# Designing a minibinder against a bacterial Rrf2 family regulator

The target was a bacterial transcriptional regulator of the Rrf2 family.

Target sequence: MRITKQEEYGLRCILQLAQNGTDSKTTVEIAAKEGLSMDYVTKLLILLRRHKIVESVRGVKGGYRLARNPEKITVGQVMRALGWSVLDESLCRHYPGKLDSCIHLQGCGIRPIWMKAAKMMYKLLDSTTLAGLLKEEGVITQELESKEA

Starting minibinder: GDDDDDDDDADDEDLTSYEKLMRLIRETERFMDEVQENYPNDPDGPDLKEMKEFFYDLVALLLRLIKRAKNN

Predicted complex (target, then binder):
């Protein structure tokens, strides 16, 4: 499965921060709300900090907040910070040999199709901001539920 | 790379963020269906059913995130 619990829980943690604007939350508060261990939340926040999605806050207990306005952070940026990729490593690893053999598969008609599909998925994720998810949740929920029915 | 802030279609610049998202979901689904019909089960390539299932997993993820934000 290419979407893991790391991506889902990382996005859940980020949405908590986005719901309070730029206000910080402690690791304890985040872990309690998500039902996750402190160590796991710390792992997620360290990844997000390294990619400039969140920043640590100085002070008594510390904590984290968004590094940028939620209108400037996309779901795609968060997922890539958490290590998610559609075609980079998983596709090349599925073929025999190392990454250098992917170039020699030029005769495969499937690779351009996979690249186009991946581009469309990235476009979806990179056009979906954290603010957009929070602002338009009611309308988006109705459409997504109708599609799954 | 040089990334655009918006969709590159001029007529779509009036769409809300929600309308852009739903259009992209539908276009991606339509593209996957067309590829499935034209390139069924290539034995040497990646399974297009897995890519389609992955797309629906992305949609389901977005739905769960929206529902969780609503409950918070």
């Amino acid at each position: 499965m290419r979407i893991t619990k790391q991506e889902e829980y990382g996005l859940r943690c980020i949405l908590q921060l986005a719901q309070n604007g730029t206000d910080s939350k402690t690791t304890v508060e985040i872990a309690a709300k998500e039902g996750l261990s402190m160590d796991y939340v710390t792992k997620l926040l360290i990844l997000l900090r390294r990619h400039k999605i969140v920043e640590s806050v100085r002070g008594v207990k510390g904590g984290y907040r968004l590094a940028r306005n939620p209108e400037k952070i996309t779901v795609g940026q968060v997922m890539r910070a958490l290590g998610w990729s559609v075609l980079d490593e998983s596709l090349c690893r599925h073929y025999p040999g190392k990454l250098d053999s992917c170039i020699h598969l030029q005769g495969c008609g499937i690779r351009p199709i996979w690249m186009k599909a991946a581009k469309m998925m990235y476009k979806l994720l990179d056009s979906t901001t954290l603010a957009g998810l929070l602002k338009e949740e009611g309308v988006i929920t109705q459409e997504l539920e109708s599609k799954e029915a | 790379g040089d990334d655009d802030d918006d969709d590159d279609d001029a007529d779509d610049e009036d769409l809300t963020s929600y309308e852009k998202l739903m259009r992209l979901i539908r276009e991606t689904e339509r593209f996957m269906d067309e590829v499935q019909e034209n390139y069924p089960n290539d034995p040497d390539g990646p399974d297009l059913k897995e890519m389609k299932e992955f797309f629906y997993d992305l949609v389901a993820l977005l739905l769960r995130l929206i529902k969780r934000a609503k409950n918070n």

All structures and binding changes described here were predicted by a computational model, not measured.

## The two ends of helix 2

The first variant carried Glu50→Phe, early in the binder's second helix, where the glutamate had no lasting hold on the target. It was predicted to bind far more tightly and became the current lead. The new ring lay against target Arg2, His94, Tyr95 and Trp114, suggesting that a large nonpolar side chain suited this aromatic patch.

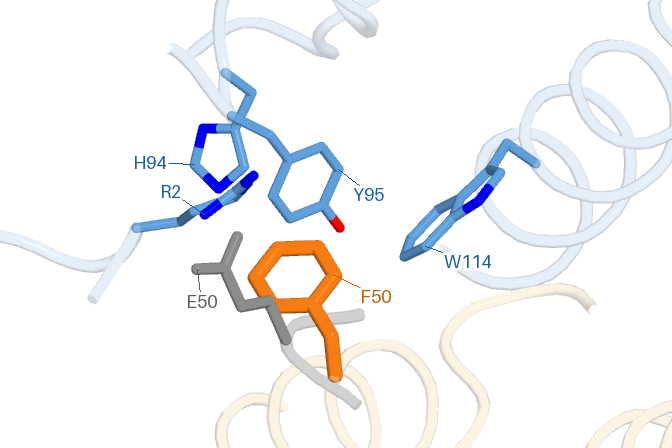
Glu50→Phe beside target Arg2, His94, Tyr95 and Trp114, with the old side chain gray, the new one orange and target residues blue. Dashes in these pictures mark polar contacts in a single prediction; only those that persist from model to model count as bonds in the text.

Next came Ser17→Pro/Tyr18→Phe/Arg68→Tyr. In helix 1, Ser17 grazed the target, while Tyr18 hydrogen-bonded to target Glu136 and Glu143. Arg68 paired with target Glu34 but sat near the likewise positive Arg12. The ranking was essentially unchanged, and the lead stayed. Tyr68 met target Arg12 and Leu15 and hydrogen-bonded to Gln16 and Glu34, while Phe18 kept only target Ile140 and Pro17 made no contact. Gains and losses may have cancelled.

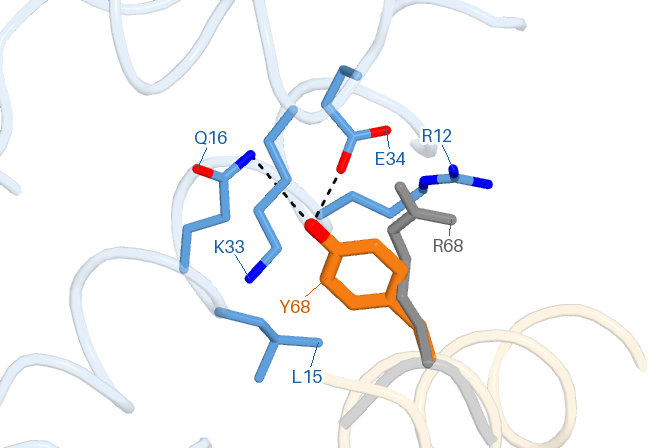
Arg68→Tyr with target Arg12, Leu15, Gln16 and Glu34.

Asp47→Gln altered a residue in the loop before helix 2 that brushed target Tyr95 and Trp114. This variant ranked far worse. Glutamine reached target Tyr95, Ile110 and Trp114, but binder Pro46 lost Ile110. The site may have needed aspartate's short length or its charge.

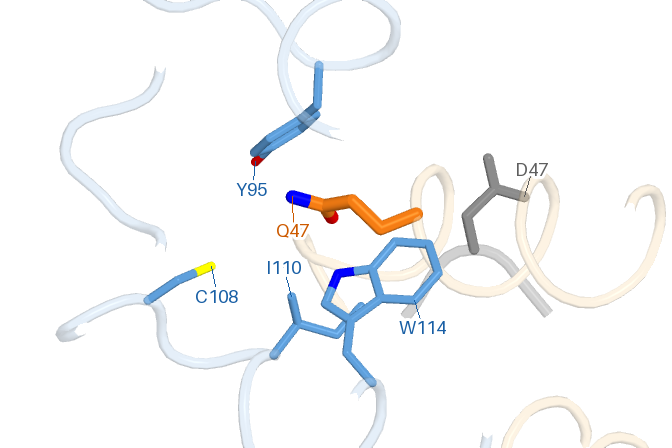
Asp47→Gln near target Tyr95, Ile110 and Trp114.

## The binder's termini and hydrophobic face

Asp3→Glu lengthened a residue in the binder's acidic tail, away from the target. Predicted binding held steady, so the lead was kept. The glutamate also found no partner.

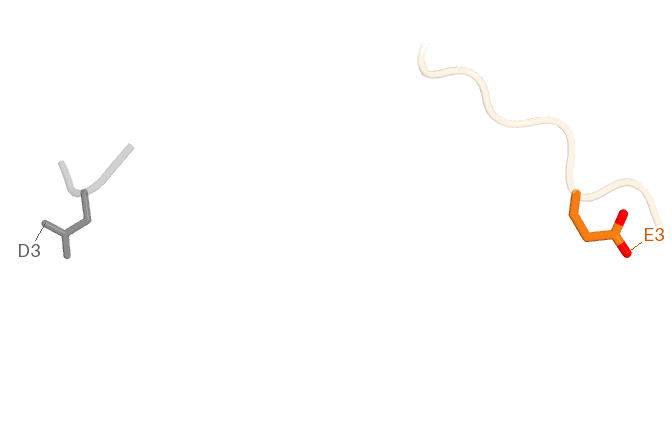
Asp3→Glu, with the old binder laid onto the new pose and no target residue close enough to draw.

At the other end, Lys70→Arg replaced a side chain that skimmed target Glu136, Glu137, Gly138 and Thr141. The variant ranked level with the lead and was not adopted. Arginine only brushed target Glu136, consistent with a peripheral position.

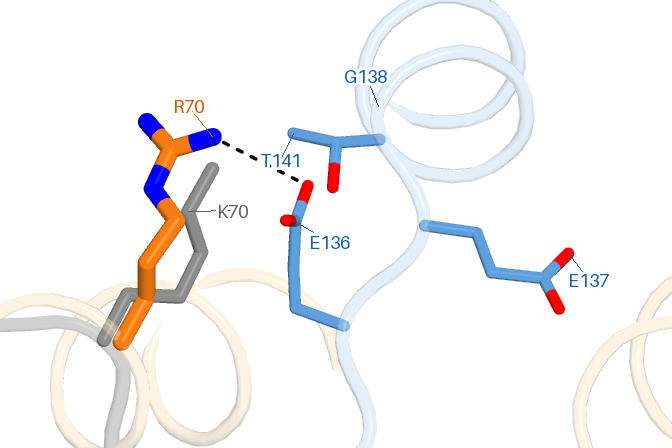
Lys70→Arg near target Glu136, Glu137, Gly138 and Thr141.

Phe31→Leu/Met51→Lys/Leu61→Phe changed well-engaged residues on both helices. Phe31 had covered target Ile113, Lys116, Ala117 and Met120; Met51 had met Ile113, Trp114 and Ala117; and Leu61 had nestled among Ile3, Glu8, Leu11 and Met79. The variant ranked far worse, and the model could not place it reliably. Burying a lysine was a plausible cause, although either other mutation could have spoiled the fit.

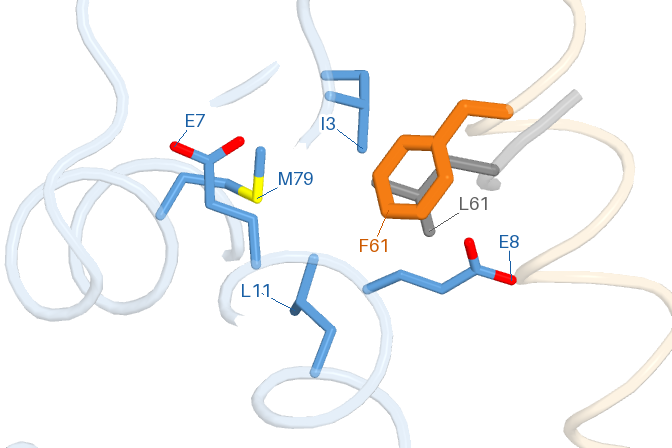
Leu61→Phe among target Ile3, Glu8, Leu11 and Met79.

## Helix 1 and the tip of helix 2

In Thr28→Ile/Arg68→Tyr/Lys70→Arg, the threonine had only grazed target Met120, Arg68 had lain between target Arg12 and Glu34, and Lys70 had been peripheral. The combination was expected to enhance affinity and became the current lead. Ile28 settled against target Met120, Met121 and Leu124, a nonpolar surface suited to it. Tyr68 contacted target Arg12 and Leu15 and hydrogen-bonded to Glu34, removing the pairing of like charges. Since Arg70 alone had been neutral, the gain probably came from one or both of the others.

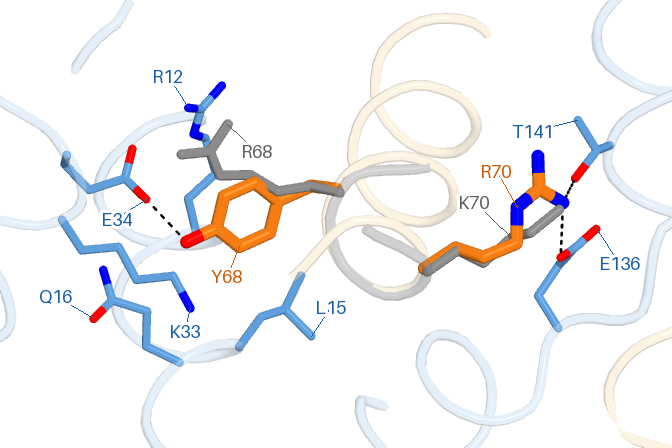
Arg68→Tyr and Lys70→Arg with target Arg12, Leu15, Glu34, Glu136 and Thr141.

Ser17→Pro was then tested alone, at a position just within reach of target Gly132. No real change in binding was predicted, and the lead stood. Proline made the same faint contact and was probably tolerated because the first turn of a helix accommodates it.

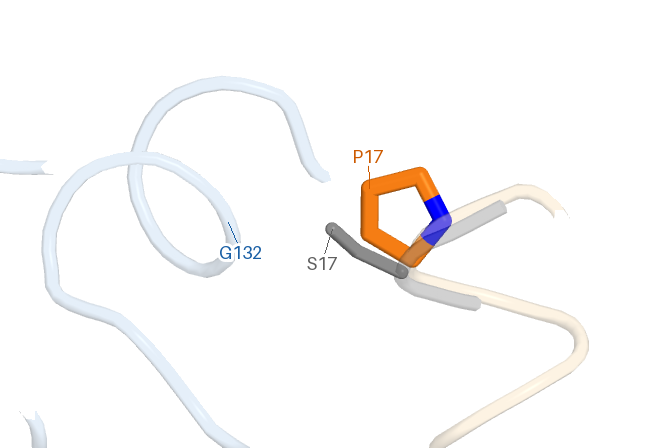
Ser17→Pro beside target Gly132.

Asp7→Ala/Phe31→Ile/Tyr68→His changed a free tail residue and two rings, Phe31 over target Ile113 through Met120 and Tyr68 against target Arg12, Leu15 and Glu34. Much weaker binding was predicted. Ile31 retained only target Met120, His68 kept the hydrogen bond but lost target Leu15, and binder Ile25 and Ile28 slipped off target Leu124. The smaller side chains apparently covered too little nonpolar surface.

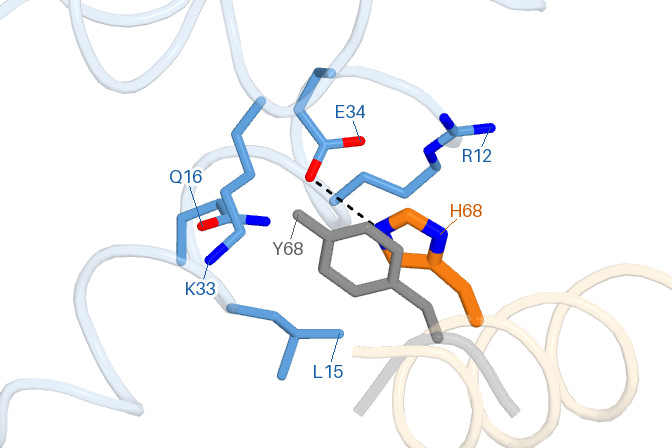
Tyr68→His with target Arg12, Leu15 and Glu34.

## The connecting loop and the charged rim

Pro46→Val/Met51→Glu/Val59→Leu replaced a loop proline resting on target Ile110, the methionine against target Trp114 and Ala117, and a valine grazing target Leu144 and Lys147. This variant ranked far below the lead and yielded no dependable complex. A charge at position 51 was again suspect, though losing the rigid proline might also have mattered.

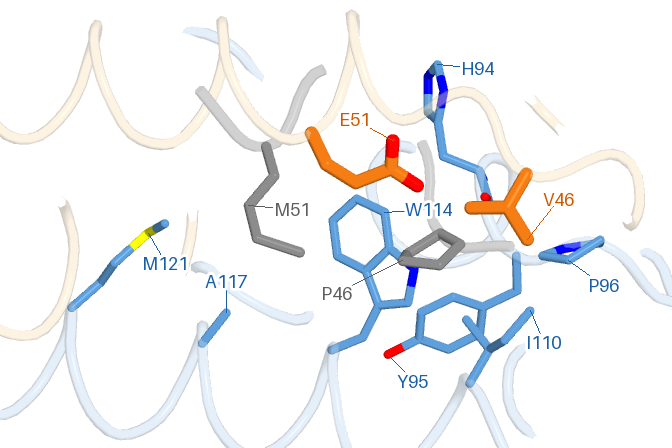
Pro46→Val and Met51→Glu laid onto the earlier design's pose, near target Ile110, Trp114 and Ala117.

In Glu27→Arg/Gly45→Leu/Asp47→Phe, the first two residues had lightly touched target Met120 and Ile110, respectively, and Asp47 now hydrogen-bonded to target His94. These mutations were expected to reduce affinity. Arg27 and Leu45 added no firm contact. Phe47 reached target Leu91, Tyr95 and Trp114, but binder Phe50 lost Trp114 and Pro46 lost Ile110. As with glutamine, a larger residue at 47 seemed to displace its neighbors.

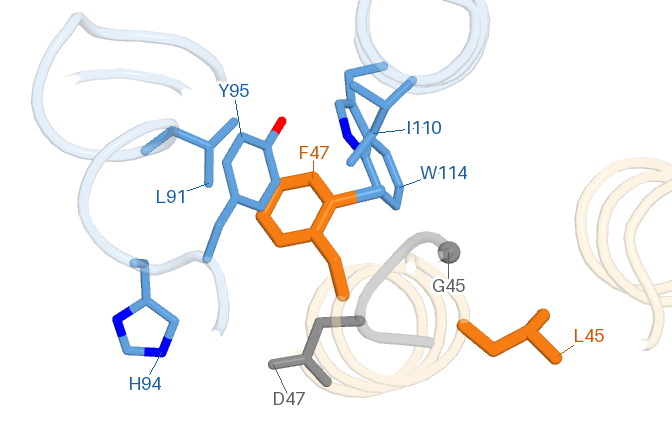
Asp47→Phe and Gly45→Leu near target Leu91, His94, Tyr95, Ile110 and Trp114.

Arg26→Met/Glu29→Asp/Lys67→Glu changed an unengaged arginine and two residues that formed salt bridges, Glu29 with target Lys147 and Lys67 with target Glu145. The variant was predicted to bind more weakly. None of the new residues engaged the target. Asp29 was probably too short to reach its partner, and Glu67 may have been repelled by target Glu145.

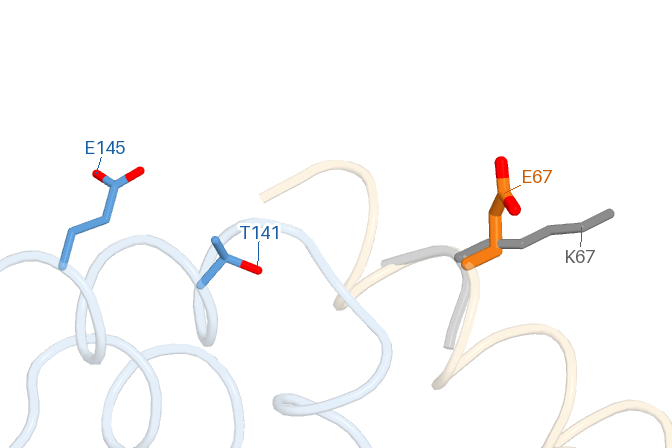
Lys67→Glu near target Thr141 and Glu145.

## The helical faces and their edges

Ser17→Pro/Phe54→Ile/Lys67→His altered the marginal serine, a ring lying against target Met1, Trp84, Val86 and Met121, and the lysine paired with target Glu145. It ranked better and took over as the current lead. Ile54 kept target Met1 and Met121 and exchanged Trp84 and Val86 for Trp114. His67 merely brushed target Thr141, so that salt bridge was dispensable here. With Pro17 neutral alone, a better fit at 54 was a reasonable explanation, though never tested separately.

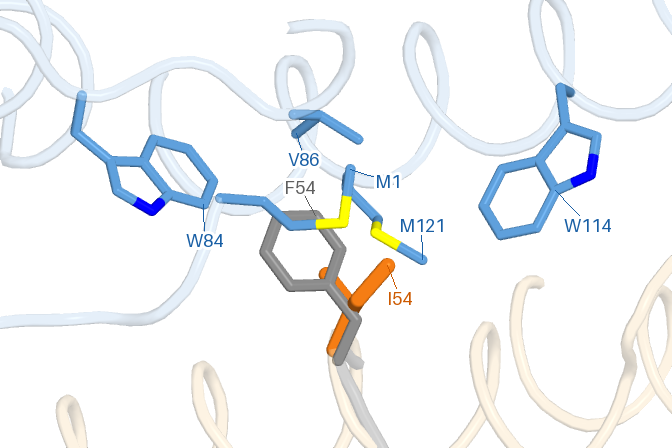
Phe54→Ile among target Met1, Trp84, Val86, Trp114 and Met121.

Tyr18→Phe/Asn38→Lys/Asp44→Tyr involved weakly engaged positions: Tyr18 skimmed target Glu136 and Glu137, Asn38 was free, and Asp44 grazed target Ile110. Predicted affinity fell. Phe18 met target Ile140 and Glu143, and Lys38 stayed free. Tyr44 covered target Gly109, Ile110 and Ile113, while binder Pro46 lost both isoleucines, so the new ring may simply have crowded it out.

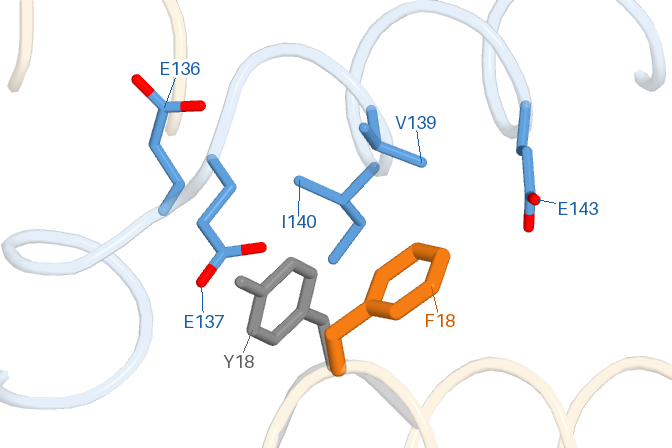
Tyr18→Phe near target Glu136, Glu137, Ile140 and Glu143.

Leu58→Tyr/Leu63→Glu/His67→Phe ran along helix 2. Leu58 had sat among target Ile3, Trp84, Met121 and Leu125, while Leu63 and His67 only brushed target Leu144 and Thr141, respectively. The variant ranked worse. Tyr58 added hydrogen bonds to target Met1 and Trp84, and Glu63 to Ile140 and Thr141, but Phe67 made no contact and binder Ile54 lost target Trp114. The new bonds perhaps failed to repay the cost of removing polar groups from water.

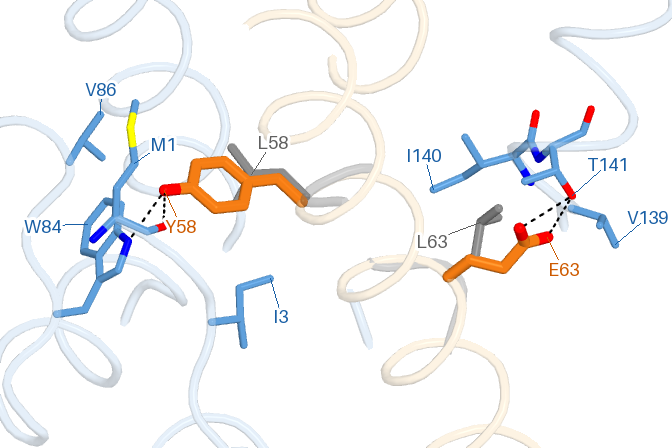
Leu58→Tyr and Leu63→Glu with target Met1, Ile3, Trp84, Ile140 and Thr141.

Leu21→Met exchanged a helix 1 residue resting against target Leu124. The ranking hardly moved, and the lead was retained. Methionine made the same contact, suggesting that either nonpolar side chain served.

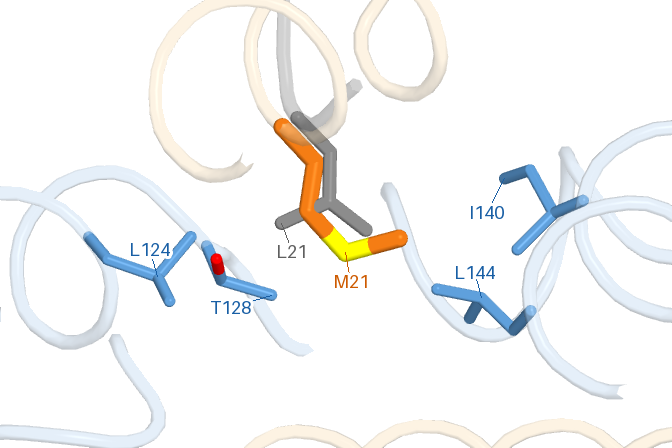
Leu21→Met beside target Leu124, Thr128, Ile140 and Leu144.

Tyr18→Trp/Met51→Gly/Arg64→Gln changed the tyrosine near target Glu136 and Glu137, the methionine against target Trp114 and Ala117, and an arginine salt-bridged to target Glu8. It ranked far worse, with no trustworthy binding geometry. Glycine would remove a nonpolar contact and could destabilize helix 2, but the lost salt bridge or bulkier tryptophan might also have contributed.

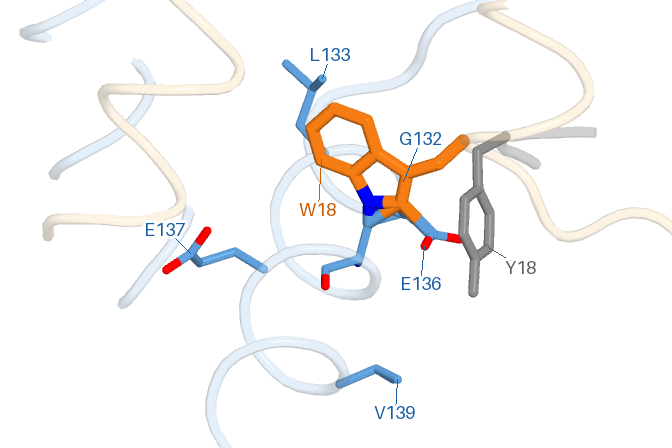
Tyr18→Trp near target Gly132, Leu133, Glu136, Glu137 and Val139.

## What the target favors

The best design carried Ser17→Pro/Thr28→Ile/Glu50→Phe/Phe54→Ile/Lys67→His/Arg68→Tyr/Lys70→Arg. It ranked far better than the start, and its interface was predicted with confidence.

Final minibinder: GDDDDDDDDADDEDLTPYEKLMRLIREIERFMDEVQENYPNDPDGPDLKFMKEIFYDLVALLLRLIHYARNN

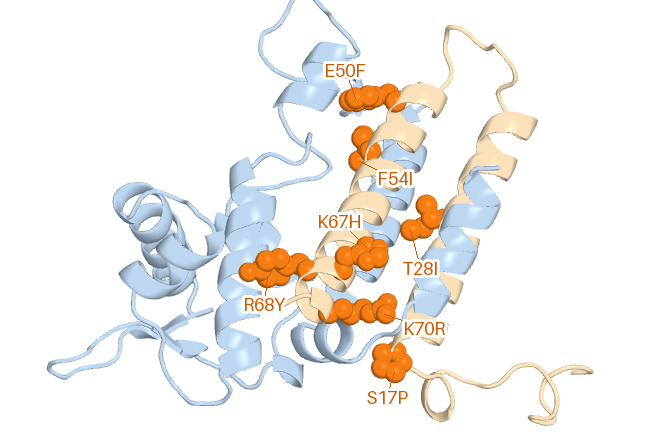
The final complex, with the target pale blue, the binder pale orange and side chains that differ from the start as orange spheres.

The predictions favored a largely nonpolar face spanning both helices. On helix 1, Leu21, Leu24, Ile25, Ile28 and Phe31 covered the target helix from Ile113 to Leu124. On helix 2, an aromatic residue at 50, against target His94 and Trp114, gave the only gain isolated to a single mutation. Met51, Ile54, Leu58, Leu61, Leu62 and Leu65 continued the hydrophobic stripe. Around it, binder Asp47 hydrogen-bonded to target His94, Asp57 and Arg64 paired with target Arg2 and Glu8, and Tyr68 joined a contact with target Leu15 to a hydrogen bond with Glu34.

The predictions argued against larger residues at 47 and bulky additions that displaced Pro46. They also disfavored a charge or glycine at 51, smaller residues at 31 and polar groups at 58 or 63, although these were tested only in combination. Conservative changes at 3, 21 and 70 made little difference, and extra contacts were no guarantee of a better ranking.